Target, a YafQ family toxin of a type II toxin-antitoxin system from Lacticaseibacillus: MSLLKLKYTHSAKKQLKKINLSSEDKDCLEKCLDSLCVGKELPKRYHDHSLSGNWINHREFHLRPNLLVIYSIDGEELILTVVAVGRHHNLLGI

Starting binder, a nanobody numbered sequentially along its chain: DVQLVESGGGLVQAGGSLGLSCAASGTSYFFSRMGWYRQAPGKQREMVATSFRSSVTYYADSAKGRFTISRDNAKNTVYLQMNSLKPEDTAVYYCNYDAVVLDSDDADYWGQGTQVTVSS

Predicted complex (target, then binder):
Amino acid sequence: MSLLKLKYTHSAKKQLKKINLSSEDKDCLEKCLDSLCVGKELPKRYHDHSLSGNWINHREFHLRPNLLVIYSIDGEELILTVVAVGRHHNLLGI
Amino acid sequence: DVQLVESGGGLVQAGGSLGLSCAASGTSYFFSRMGWYRQAPGKQREMVATSFRSSVTYYADSAKGRFTISRDNAKNTVYLQMNSLKPEDTAVYYCNYDAVVLDSDDADYWGQGTQVTVSS
Repeated sequence: MSLLKLKYTHSAKKQLKKINLSSEDKDCLEKCLDSLCVGKELPKRYHDHSLSGNWINHREFHLRPNLLVIYSIDGEELILTVVAVGRHHNLLGI
Repeated sequence: DVQLVESGGGLVQAGGSLGLSCAASGTSYFFSRMGWYRQAPGKQREMVATSFRSSVTYYADSAKGRFTISRDNAKNTVYLQMNSLKPEDTAVYYCNYDAVVLDSDDADYWGQGTQVTVSS
């Protein structure tokens, strides 16, 4: 597995600023994203899985039960991009 | 801004060891990683080892089992212990500081490099 560079979209950066995660959640988010960047699977409690429909070729994990992180991986450019961060309802409408 | 200060390079015989260090000063960012890259004459710069602020690490195949990266987050300093050195490890070693910045463009800083020479 090759090392992935971590990037955020402009909208994901705005979303993350608005949420203003606790110190514990920030550390958890960092660990999750860093682990994904080195090709490690996340612990089952994060429910990391593929999305479909409008989010085809994207994945998500639950930082908390109702707080999602949506990301994509470009395997050719070796980039992991965080596309959205937010509550389940706001991002997926459910 | 971040300034990077590398040290520890030098000349060593094959089979020997060297320790590199790189101290970052200035603004501290979220979602950062520090790493070591190297470039031998006539070759492209290549990643050697990376340490994330979260303590996750990653090694290039050429470094696995011989090199150890470590990071002191309080000092914002990364270290590379290089053991069992080979002439093929001869290169300029560069420290890199890469971070996602929420309020602006992402940060990408490089040191000036330190020469490592491994004689046969």

The site spans the target's N-terminal loop (M1 to L4), the following strand (K5 to Y8), and helical stretches from K13 to K17 and K26 to V38. All structures and binding effects here are predictions from computer models, not measurements. Each variant is compared with the current lead, initially the starting binder.

Q: Is S104E, in CDR3, predicted to harm or help the complex?

A: Neither; it is roughly neutral. The serine backbone hydrogen-bonds to target K13, whereas glutamate only grazes that lysine. The added negative charge finds no salt bridge, and the lead is unchanged.

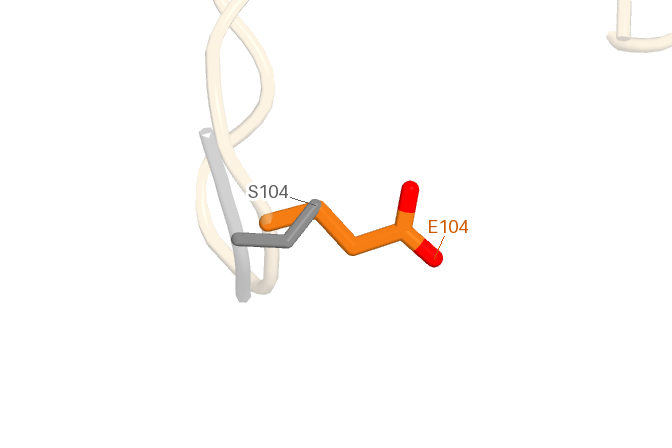
S104E, with no target residue near enough to draw; close-ups show the old side chain in gray, the new in orange and target residues in blue. Here and below, any dashes link polar atoms that lie close in one sampled model; a bond that most other predictions lack is treated as absent in the text.

Q: Would the CDR2 variant F52N be expected to outcompete the current lead?

A: No, it would plausibly lose by a wide margin. Phenylalanine lies against target L3, D34 and V38, while asparagine keeps only D34, adding a hydrogen bond. Binder R33 gains a salt bridge to D34 but loses its bond to the target's L4 backbone. New polar contacts apparently cannot replace the ring's hydrophobic cover.

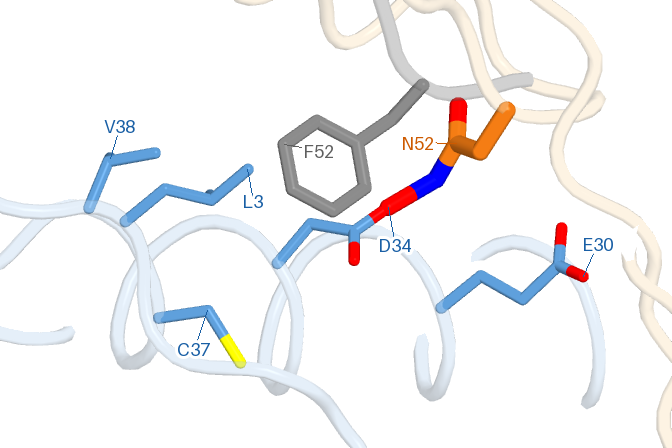
F52N beside target L3, E30, D34, C37 and V38.

Q: Would you expect F52V to help the binder engage the target?

A: No, it should hinder engagement severely, and it is dropped. No reliable bound arrangement emerges, so its contacts are unknown. Valine is hydrophobic but may be too short to span target L3, D34 and V38 as the ring does.

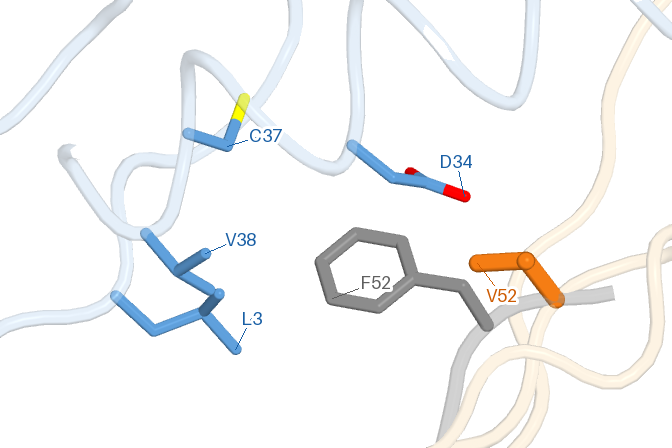
F52V with target L3, D34, C37 and V38.

Q: What impact does Y58A, in CDR2, have on predicted binding strength?

A: Strength decreases. Tyrosine hydrogen-bonds to the target's M1 backbone and rests against S2, L3 and V38. Alanine merely brushes L3 and V38, presumably leaving this patch uncovered, so tyrosine stays.

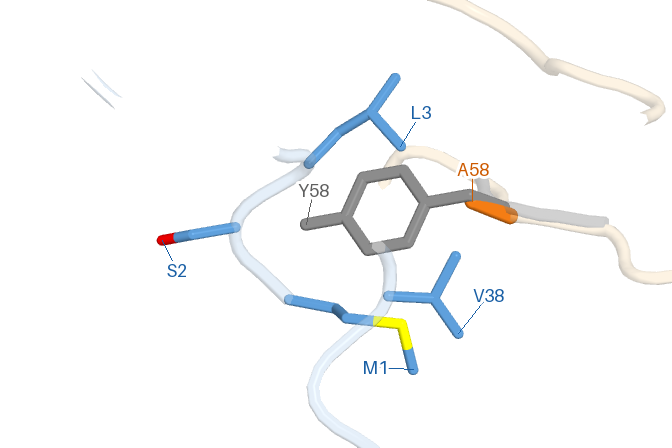
Y58A near target M1, S2, L3 and V38.

Q: Should I expect D103R, in CDR3, to boost binding?

A: No, expect little change. Aspartate forms a salt bridge with target K17, and arginine simply lies alongside that lysine. Since even charge reversal is tolerated, the bridge probably contributes little. The lead stands.

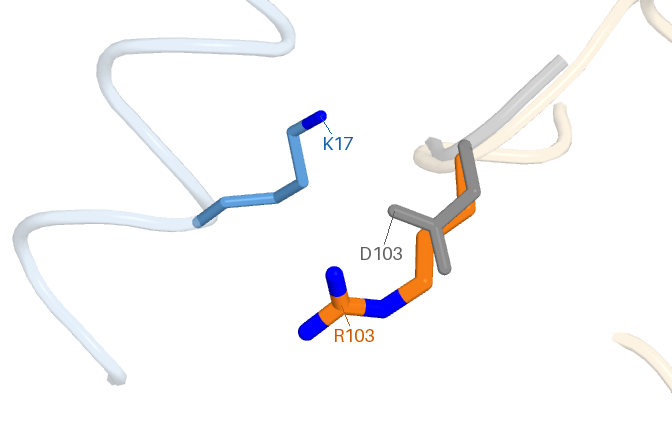
D103R next to target K17.

Q: Does D106W, also in CDR3, leave predicted binding intact?

A: No, it impairs binding and is set aside. A salt bridge to target K13 gives way to tryptophan contact with K5. Binder V101 also loses its backbone bond to K13, and V100 leaves target L6, suggesting that the bulky ring disturbs the loop.

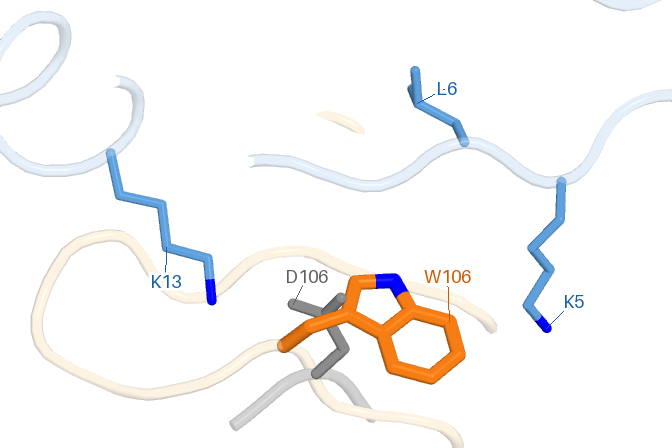
D106W with target K5, L6 and K13.

Q: Is the CDR3 substitution D98Y harmful or helpful in the modelled complex?

A: Helpful, and it becomes the current lead. Aspartate makes a salt bridge with target K5; tyrosine instead lies along K5 and hydrogen-bonds to the L6 backbone. Binder F31 also reaches target L6 and L33. A ring against the lysine's hydrocarbon stem, together with the backbone bond, seems to outweigh the charge pair.

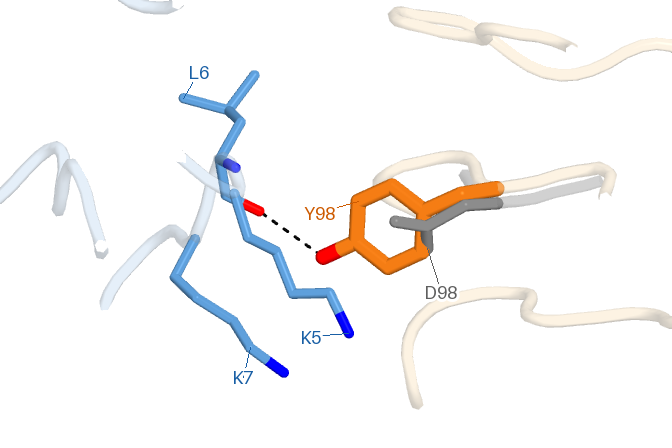
D98Y beside target K5, L6 and K7.

Q: Would the CDR3 variant L102T be expected to outcompete this lead?

A: No, plausibly it would lose. Leucine nestles against target K13, L16 and K17, but threonine only skims K13, and binder F31 loses target L16 and L33. The shorter, more polar side chain probably underfills this helical surface, and leucine stays.

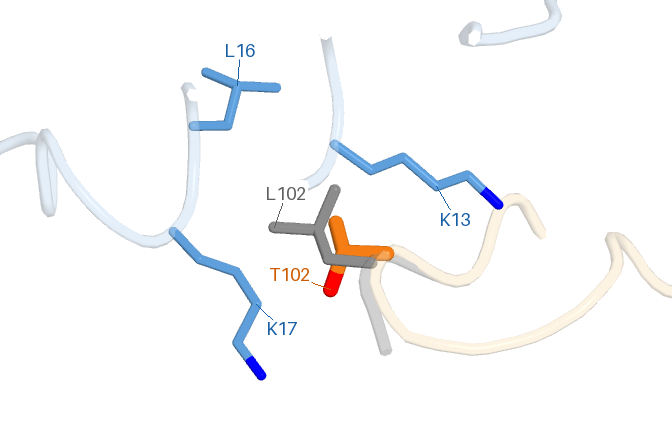
L102T with target K13, L16 and K17.

Q: Would you expect F31W, in CDR1, to help engagement?

A: Yes, it should help, and it joins D98Y in the lead. Phenylalanine touches target L6, Y8, L16, L29, E30 and L33, with a backbone hydrogen bond to E30. Tryptophan retains only L6 and E30 but hydrogen-bonds to D34, while binder F30 picks up target Y8. The indole's hydrogen-bond donor, which phenylalanine lacks, may explain the gain despite fewer partners.

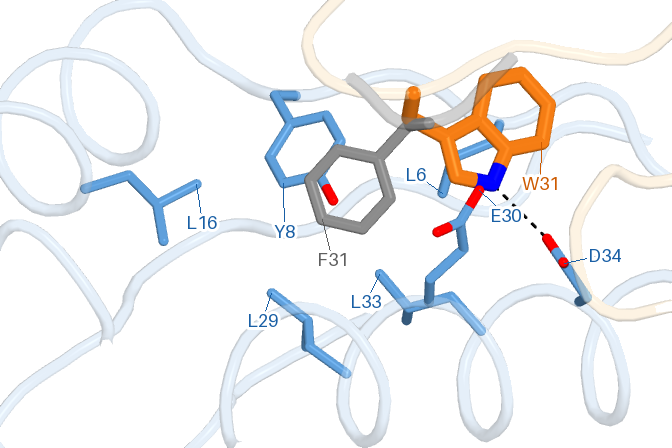
F31W among target L6, Y8, L16, L29, E30, L33 and D34.

Q: How does D108Y, in CDR3, affect computed binding strength?

A: Strength decreases, so aspartate is kept. It makes only glancing contact with target K5, and tyrosine has no consistent partner. Losing a negative charge near the lysine may matter, but the contacts do not clearly explain the decline.

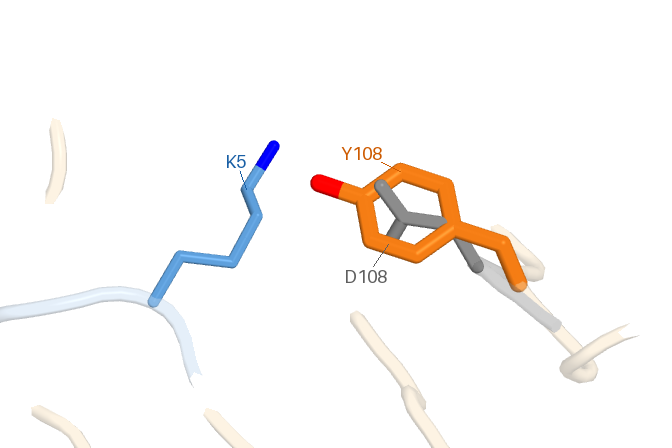
D108Y near target K5.

Q: Should I expect L102T to boost binding now that the lead carries W31?

A: No, expect a decline. Threonine holds target K17 but gives up leucine's contacts with K13 and L16, and binder F30 loses target K26. Leucine is retained, its longer nonpolar side chain appearing preferable in both backgrounds.

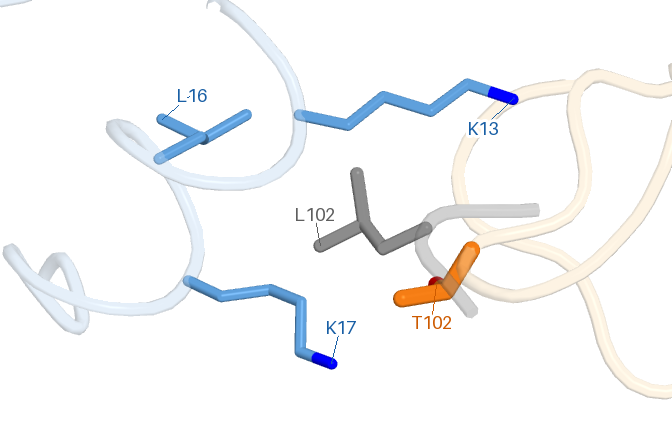
L102T in the F31W/D98Y background, with target K13, L16 and K17.

Q: Does S54G, in CDR2, leave modelled binding intact?

A: No, it impairs binding greatly and is discarded. Serine touches target K31 and hydrogen-bonds to D34; glycine has only faint contact with E30 and D34. Binder V56 also loses K31, and F30 loses target Y8. The missing hydroxyl and a more flexible loop could both contribute.

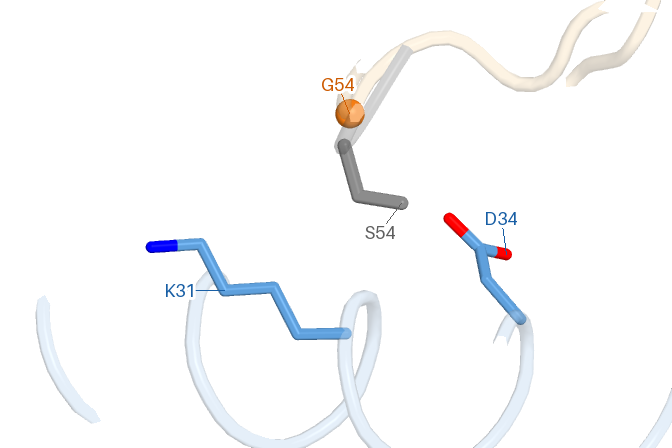
S54G beside target K31 and D34.

Q: Is Y58A predicted to be harmful or helpful in the current lead?

A: Harmful, so it is not adopted. Tyrosine's hold on target M1, S2, L3 and V38 shrinks to slight contact with L3 and V38, and binder W31 loses target E30. The substitutions acquired elsewhere evidently do not make this ring dispensable.

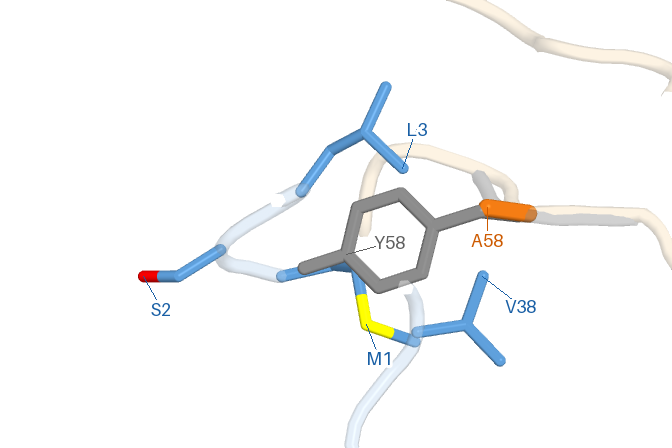
Y58A in the F31W/D98Y background, with target M1, S2, L3 and V38.

Q: Would the CDR2 variant T50W be expected to outcompete the current lead?

A: No, it would plausibly lose heavily. Both side chains contact target L3, but with tryptophan, binder F52 loses target C37, Y58 loses target S2, and Y98 loses its bond to the target's L6 backbone. Despite a salt bridge gained between binder R53 and target D27, the bulk seems to push the interface out of alignment.

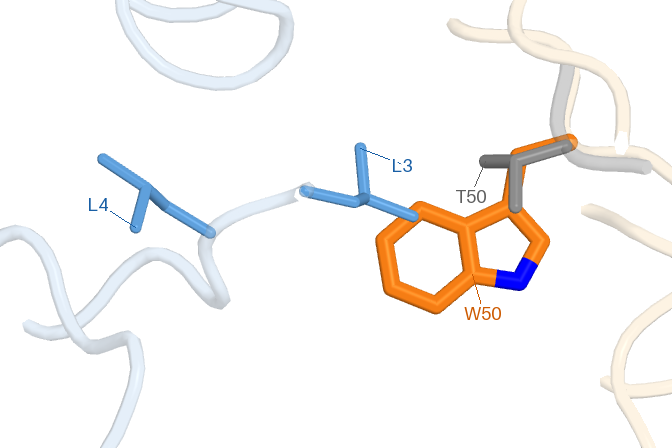
T50W next to target L3 and L4.

Q: Would you expect F52Y to improve engagement?

A: No, engagement seems largely unaffected, and phenylalanine stays. Tyrosine keeps target D34 and V38 while giving up L3 and C37. Set against asparagine and valine, this suggests that an aromatic ring is the important feature here.

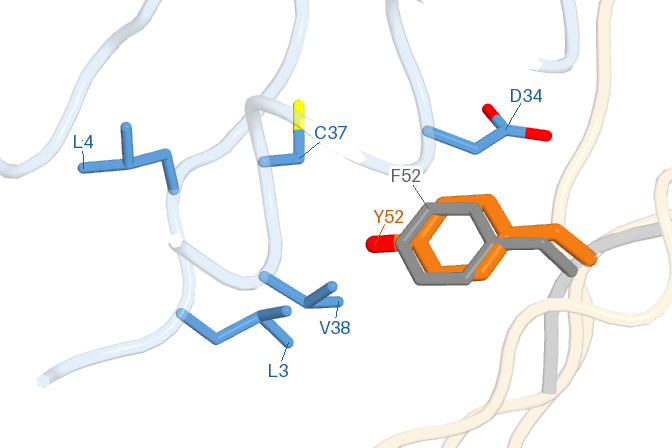
F52Y with target L3, L4, D34, C37 and V38.

Q: What does Y58N do to predicted binding strength?

A: It lowers it, and the lead stands. Asparagine reaches target V38 but loses M1, S2 and L3, including the backbone hydrogen bond. Binder F52 also loses target C37. Hydrogen-bonding ability seems insufficient without tyrosine's reach and flat surface.

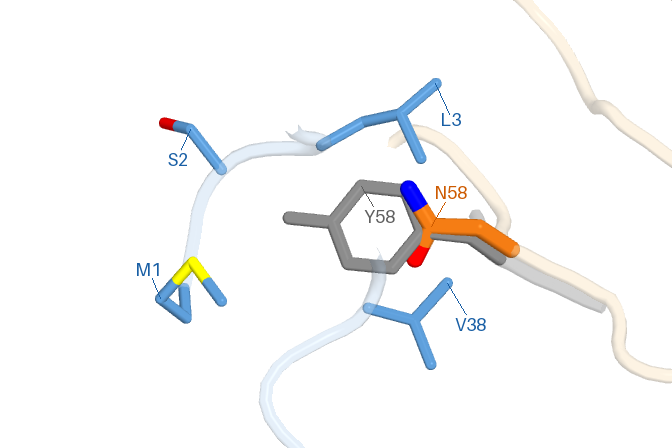
Y58N near target M1, S2, L3 and V38.

Q: Should I expect a boost in binding from Y58R?

A: No, expect a steep decline, so tyrosine remains. Arginine touches target M1 and V38, but its hydrogen bond goes to the backbone of V38 instead of M1, and S2 and L3 are lost. Length apparently cannot replace the ring, and a charge may suit this largely nonpolar patch poorly.

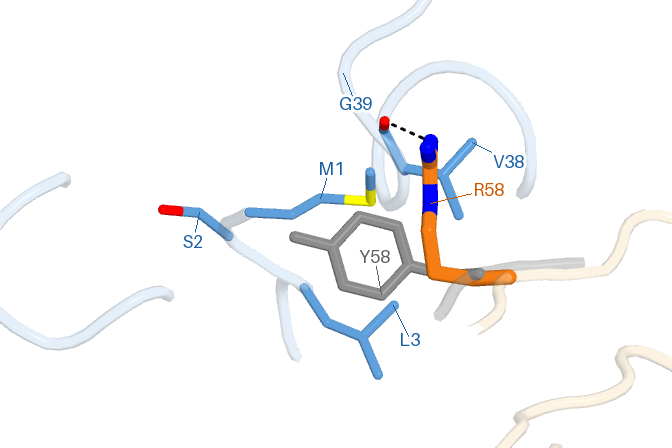
Y58R with target M1, S2, L3, V38 and G39.

Q: Does Y98R, in CDR3, leave predicted binding intact?

A: No, it impairs binding and is rejected. Arginine preserves both the contact with target K5 and the bond to the L6 backbone, though binder W31 loses target E30. Those contacts explain little; repulsion between arginine and K5 is one possible cause.

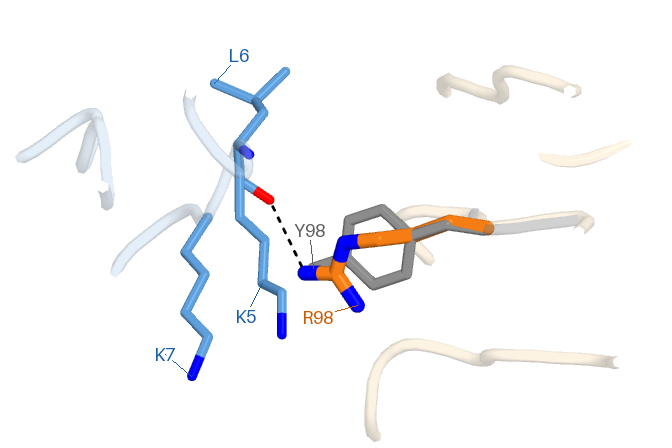
Y98R beside target K5, L6 and K7.

Q: Is V101S, in CDR3, predicted to be harmful or helpful?

A: Helpful, and it is carried forward. Valine and serine make the same backbone hydrogen bond to target K13, so the contacts do not explain the gain. A small polar side chain may suit the loop better.

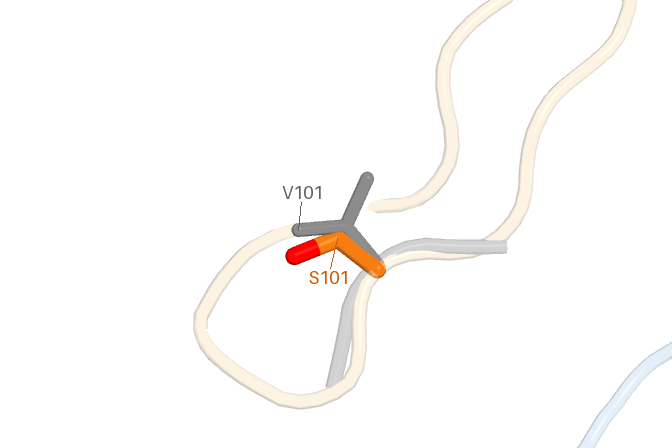
V101S, with no target residue close enough to be drawn.

The best design overall is F31W/D98Y/V101S, which has a confidently modelled interface and is predicted to bind far better than the starting nanobody.

Final binder: DVQLVESGGGLVQAGGSLGLSCAASGTSYFWSRMGWYRQAPGKQREMVATSFRSSVTYYADSAKGRFTISRDNAKNTVYLQMNSLKPEDTAVYYCNYYAVSLDSDDADYWGQGTQVTVSS

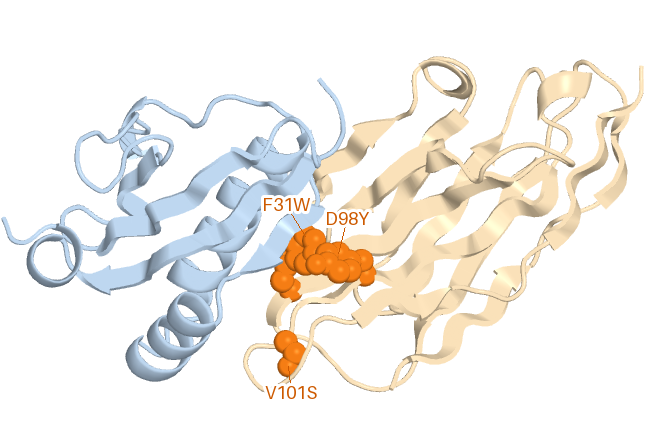
The whole final complex, with the target pale blue, the binder pale orange and the substituted side chains as orange spheres.

For this target, the predictions favor aromatic cover around L3 and V38, supplied by phenylalanine or tyrosine at binder position 52 and tyrosine at 58, with the compact T50 alongside. Target D34 is well served by hydrogen bonds from binder W31 and S54. In CDR3, they favor tyrosine at 98 against the target's K5 and L6, serine at 101, leucine at 102 against the K13 to K17 helix, and aspartates at 106 and 108 near the target's lysines. Positions 103 and 104 tolerate the charge changes tried.

The predictions argue against replacing the rings at binder positions 52 and 58 with nonaromatic side chains, shortening L102, or removing the S54 side chain. They also disfavor tryptophan at 50 or 106, tyrosine at 108, and arginine at 58 or 98.